Nanobody variants against a DUF4242 domain-containing protein

The target was a DUF4242 domain-containing protein from Bacteroidota.

Target sequence: MKKFIIERELPGAGKLTPSELKSIATKSCEVVDNLEAQYHWIQTFVTDNKLYCVHIAPDRETVLEHARQGGFPADKVSEVRSIMDPTTSA

Starting nanobody, numbered sequentially along the chain: EVQLLESGGGEVQPGGSLRLSCAASGFTISKYVMHWYRQAPGKQREWVSTIIDTDITLYAESVKGRFTISRDNAKNTLYLQMSSLRAEDTAVYYCARPQGGEGDYLVWGQGTLVTVKP

All structures and outcomes described here were predicted by computation, and none was measured.

T50->I, checked in silico, looked like a large downgrade from the starting design. In the binder's CDR2, T50 had only grazed target L10, and with isoleucine there the complex could not be modelled reliably. The site may not tolerate a larger, wholly nonpolar side chain.

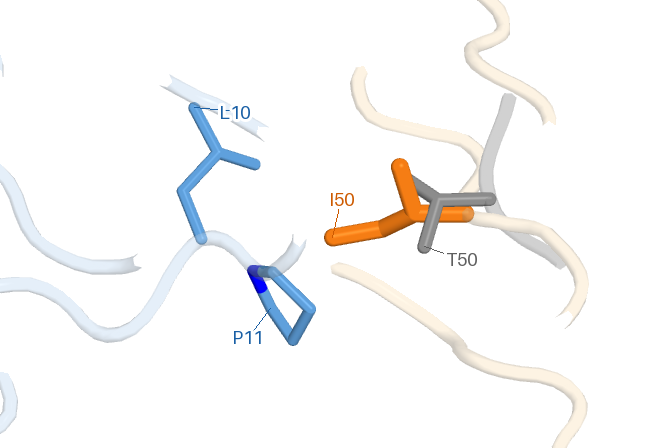
T50->I is shown near target L10 and P11, with the old side chain in gray, the new one in orange and target residues in blue. Throughout, dashed lines are the polar contacts of just the one model drawn; the text goes by what most predictions agree on, which may be fewer bonds.

Computationally, the binder carrying T54->Q + L58->R + P98->M bound less well than the starting design. It adopted a different pose, in which CDR2 position 58 left target G12 and L16 for a hydrogen bond to S19 and a salt bridge with E20. CDR3 position 98 moved from target F72 and P73 onto the vacated patch, and position 54 lost target S23. No single mutation could be blamed for the rearrangement.

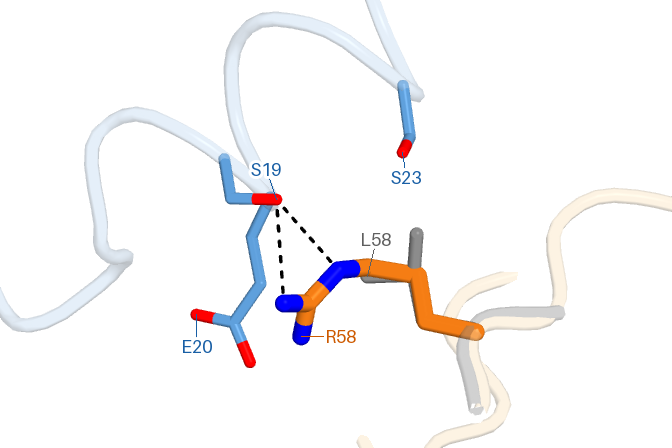
L58->R is shown with target S19, E20 and S23, with the old binder laid onto the new pose.

With D104->R in place, the binder was predicted to bind about as well as the starting design, which was retained. The CDR3 aspartate had just brushed target D75. Arginine packed against that residue but also sat near the positive target K50, so attraction and repulsion may have cancelled.

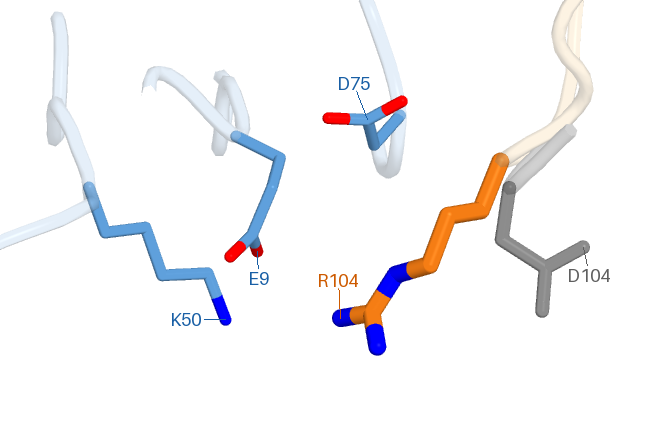
D104->R is shown with target E9, K50 and D75.

Y32->L produced essentially unaltered predicted binding and was not kept. Leucine rested on target G71 as the CDR1 tyrosine had, suggesting that this contact did not require an aromatic ring.

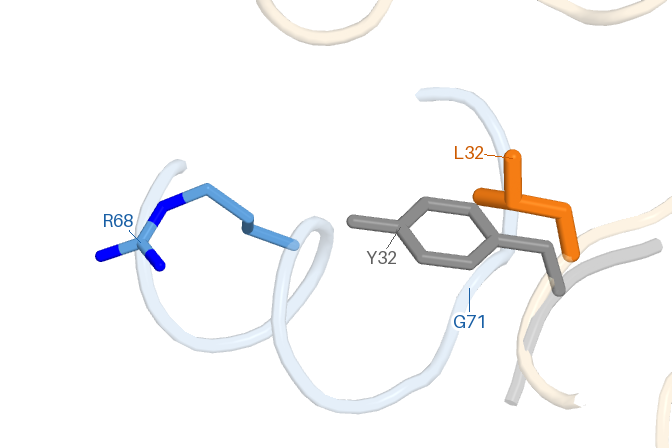
Y32->L is shown with target R68 and G71.

D53->T + I56->V + G100->T looked like a large upgrade in silico and became the best design so far. In CDR3, G100 had only skimmed target L64, A67 and R68, whereas threonine packed against A67 and R68. In CDR2, V56 held on to target E20 but lost I24, and position 53 stayed in marginal contact. Giving position 100 a side chain to lay against the target helix plausibly helped, although no variant isolated it.

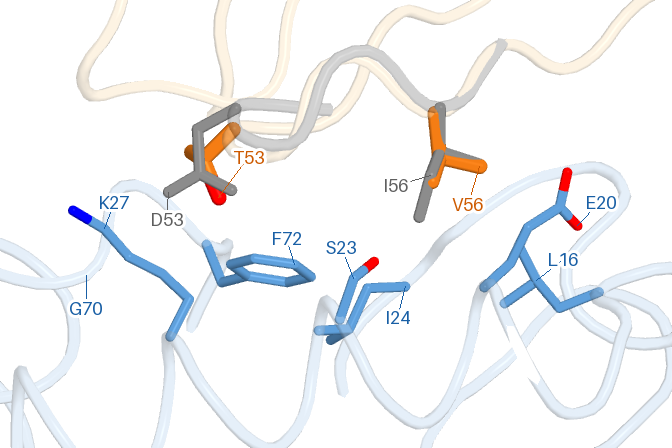
I56->V and D53->T are shown with target L16, E20, S23, I24, K27, G70 and F72.

The variant carrying Y32->F + E102->D + L106->S was computed to bind better than the best design so far and replaced it. F32 still lay on target G71, D102 kept the salt bridge to target R60 and the hydrogen bond to the V77 backbone, and position 106 stayed off the interface. The gains appeared elsewhere: binder V33 met target P73, and binder Q99 formed a backbone hydrogen bond with target A74 and packed against D75. The shorter acid may have drawn CDR3 closer, but its effect was not separated from the others.

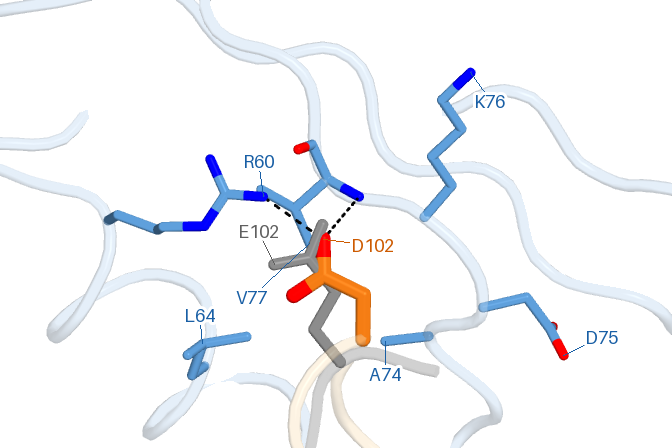
E102->D is shown with target R60, L64, A74, D75, K76 and V77.

With D55->T in place, the binder was expected to bind better, and the mutation was carried forward. The CDR2 aspartate had made no lasting contact, and threonine only grazed target S23. Nearby, however, binder T53 gained a hydrogen bond to S23, the binder K31 backbone gained one to target K27, and binder V56 reached target I24. Binder V33 and I52 lost their packing with target F72, as did binder T54 with K27. The benefit therefore seemed indirect, perhaps a resettling of the loop along the target helix.

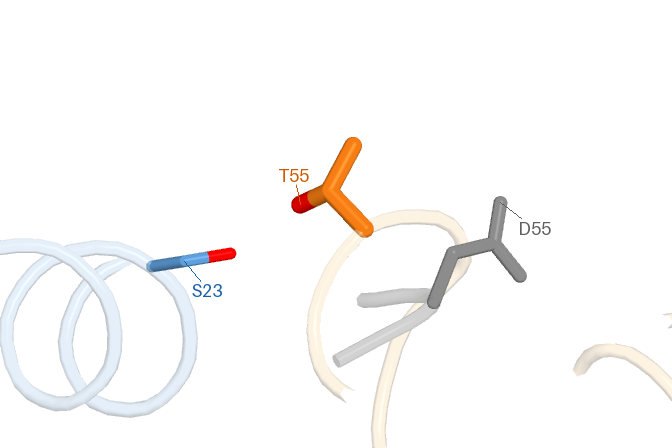
D55->T is shown with target S23.

K31->L + F32->G + Q99->H produced much weaker predicted binding and was dropped. In CDR1, position 31 lost its backbone hydrogen bond with target G71, and G32 had no side chain to pack there. In CDR3, H99 kept its bond to target A74 but lost D75, while binder G101 let go of A74 and binder D102 of target K76 and V77. Both loops loosened, and the share of each mutation remained unknown.

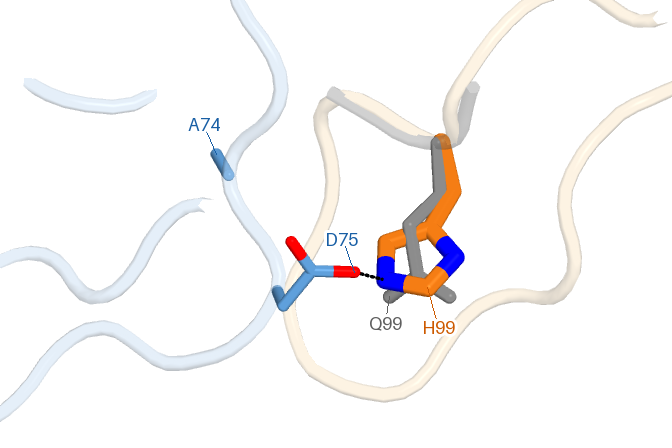
Q99->H is shown with target A74 and D75.

Checked in silico, S30->G + Q99->P + D104->E looked like a wash and was not adopted. Binder positions 30 and 104 had little or no contact before or after. P99 lost the packing against target D75 but preserved the backbone hydrogen bond with A74, suggesting that the main chain mattered more here than the side chain.

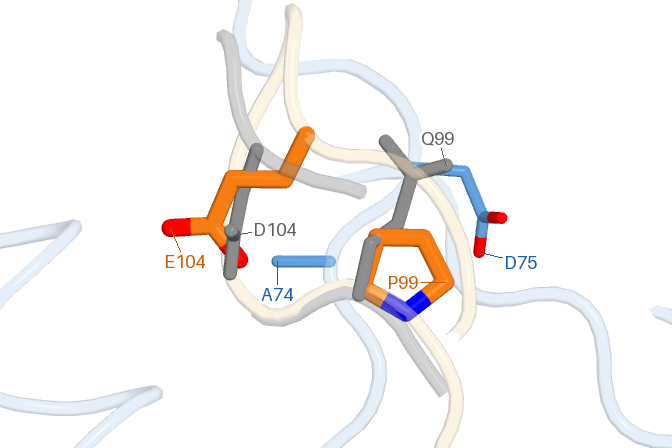
Q99->P and D104->E are shown with target A74 and D75.

Computationally, the binder carrying T50->L bound unfavorably compared with the best design so far. Leucine packed against target L10 and P11, where threonine had hardly reached L10, so the contacts alone did not explain the loss. Together with the isoleucine result, it suggested that this position preferred a small or polar residue.

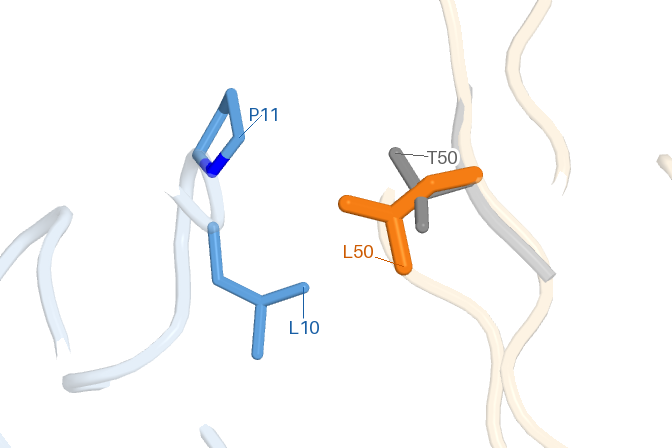
T50->L is shown with target L10 and P11.

With V56->S + G101->E + D102->K in place, the binder was predicted to bind far worse. K102 lost the aspartate's contacts with target R60, K76 and V77 and lay against L64 instead, while binder Q99 lost target D75. E101 took over the R60 salt bridge and the V77 hydrogen bond, and S56 added a bond to the target E20 backbone, but these did not compensate. Placing lysine near the basic R60 and K76 was a plausible cost, though it was not tested alone.

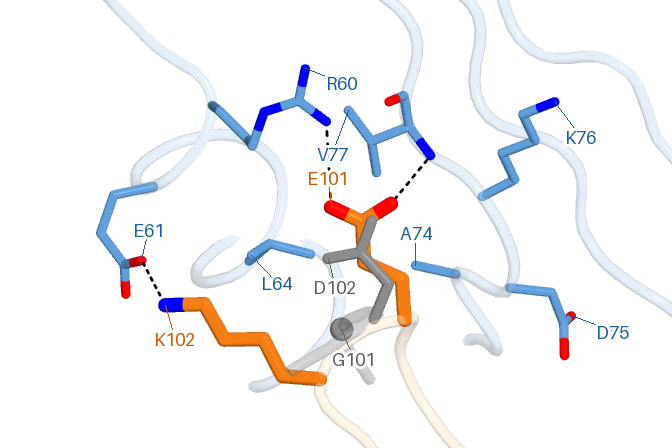
D102->K and G101->E are shown with target R60, L64, A74, K76 and V77, with the old binder laid onto the new pose.

P98->I + Q99->Y + G101->W gave much weaker modelled binding. W101 packed against target L64, A67 and R68, but binder positions 99 and 101 both lost their backbone hydrogen bonds with target A74, and I98 scarcely reached target P73. The other loops also lost hydrogen bonds to target S23 and K27. The bulkier side chains may have kept the CDR3 backbone from lying close to the target.

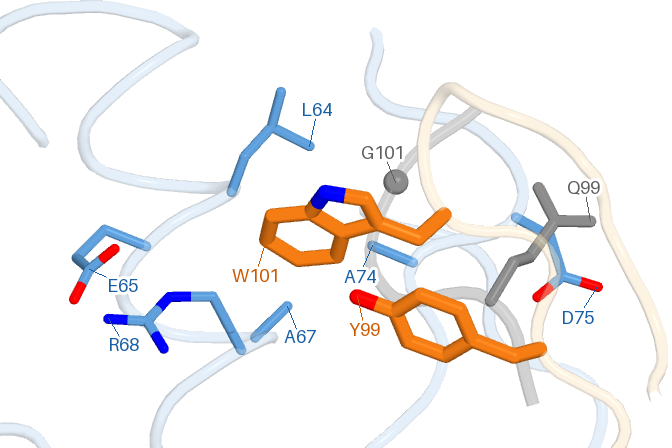
Q99->Y and G101->W are shown with target L64, E65, A67, R68, A74 and D75.

An in silico check of I52->V + T57->S + P98->N pointed to a downgrade. The shorter V52 kept target I24 but no longer reached L10, while S57 and N98 made much the same contacts as their predecessors. Despite some gains elsewhere, binder K31 lost its bond to target K27, and binder D102 lost target K76 and V77. Less nonpolar bulk at 52 or the loss of proline's rigidity at 98 could have been responsible.

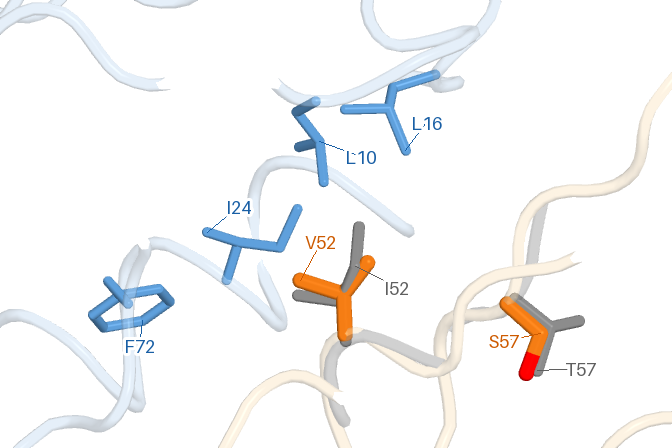
I52->V and T57->S are shown with target L10, L16, I24 and F72.

The binder carrying V33->N was computed to bind far less favorably than the best design so far. In CDR1, valine had packed against target P73 while its backbone bonded to G71, and the asparagine variant found no dependable placement. Burying a polar amide against this nonpolar spot was probably costly.

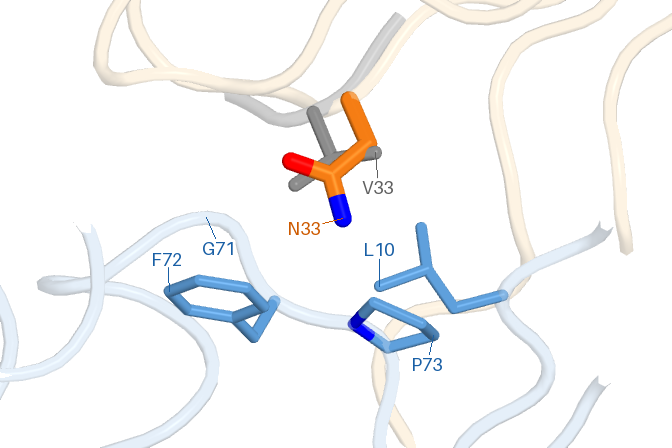
V33->N is shown with target L10, G71, F72 and P73.

With K31->H + V56->H + L58->N in place, expected binding was far worse. No trustworthy pose emerged, so the new contacts could not be read. Binder K31 had bonded through its backbone to target K27 and G71, binder V56 had covered target E20 and I24, and binder L58 had covered target G12 and L16. Making the two aliphatic residues more polar may have undone that packing.

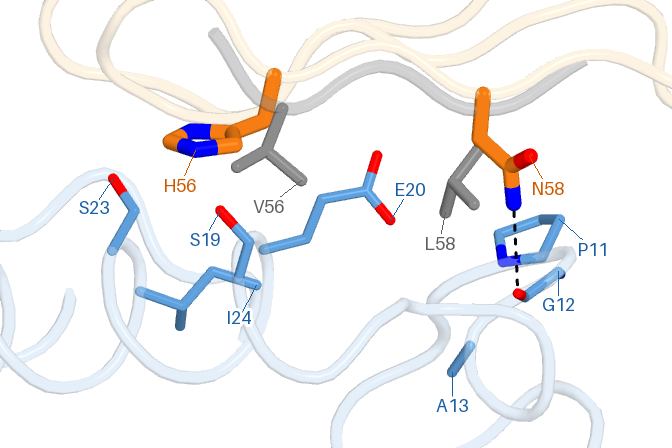
V56->H and L58->N are shown with target P11, G12, A13, S19, E20, S23 and I24.

Y105->K left predicted binding about the same and was not kept. Neither side chain at this CDR3 position engaged the target steadily, which probably explained its tolerance of a new charge.

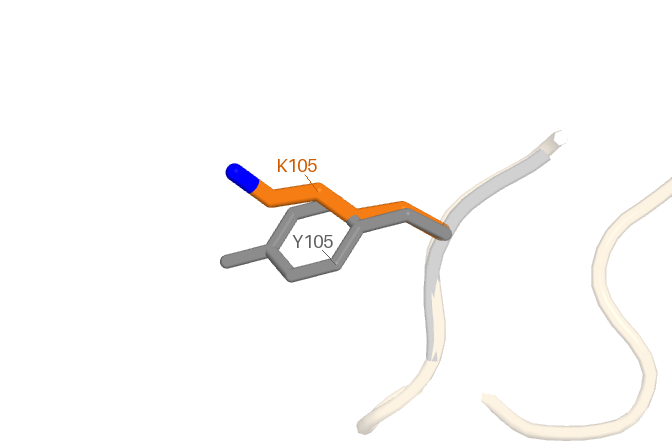
Y105->K is shown with no target residue close enough to draw.

I29->V also looked like a wash in silico and was set aside. The mutation trimmed a CDR1 side chain that had no stable contact with the target in either form.

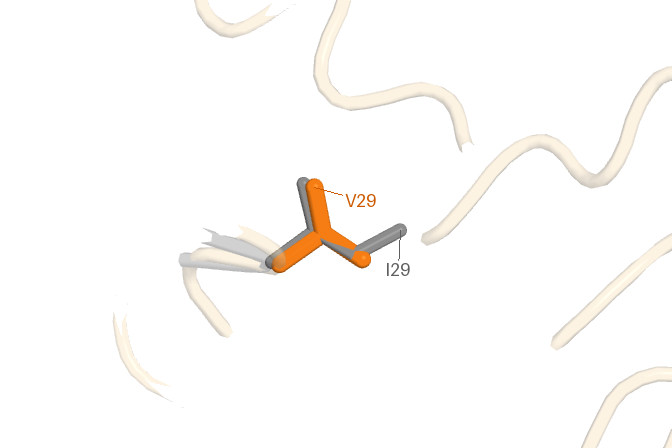
I29->V is shown with no target residue in range.

The best design overall carried Y32->F + D53->T + D55->T + I56->V + G100->T + E102->D + L106->S. It was predicted to bind far better than the starting design, with a confidently modelled interface.

Final sequence: EVQLLESGGGEVQPGGSLRLSCAASGFTISKFVMHWYRQAPGKQREWVSTIITTTVTLYAESVKGRFTISRDNAKNTLYLQMSSLRAEDTAVYYCARPQTGDGDYSVWGQGTLVTVKP

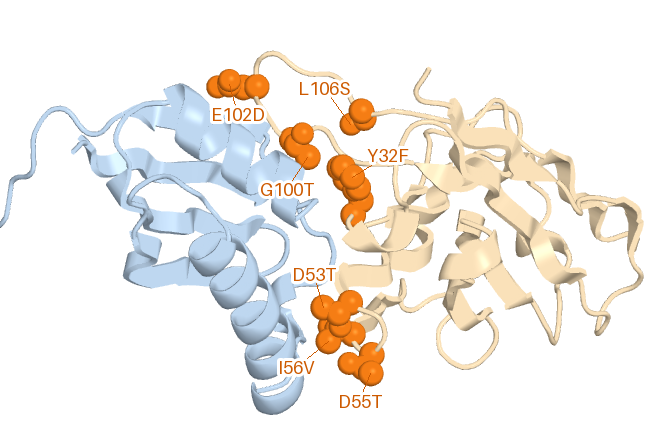
The final complex is shown with the target in pale blue, the binder in pale orange and the side chains that differ from the start as orange spheres.

The predictions favored a binder that paired its backbone with the target loop from G71 to A74, with binder residues 31 and 33 bonding to G71 and residues 99 and 101 to A74. Around those bonds they favored a sizeable hydrophobic residue at 32, valine at 33 and proline at 98 against target P73, threonine at 100 against target A67 and R68, glycine at 101, and an acid at 102 facing target R60.

In CDR2, the favored side chains were aliphatic at 52, 56 and 58, covering target L10, G12, L16, E20 and I24, with threonine at 53 and 55 near target S23. Framework W47 on target P11 and the salt bridge from binder E61 to target K15 completed the interface. Binder positions 29, 30, 104 and 105 tolerated the changes tried but offered no gain.

The predictions disfavored larger hydrophobic residues at binder position 50 and asparagine at 33. On the less certain evidence of combined mutations, they also disfavored glycine at 32, polar replacements at 56 and 58, bulky aromatics at 99 and 101, and a positive charge at 102.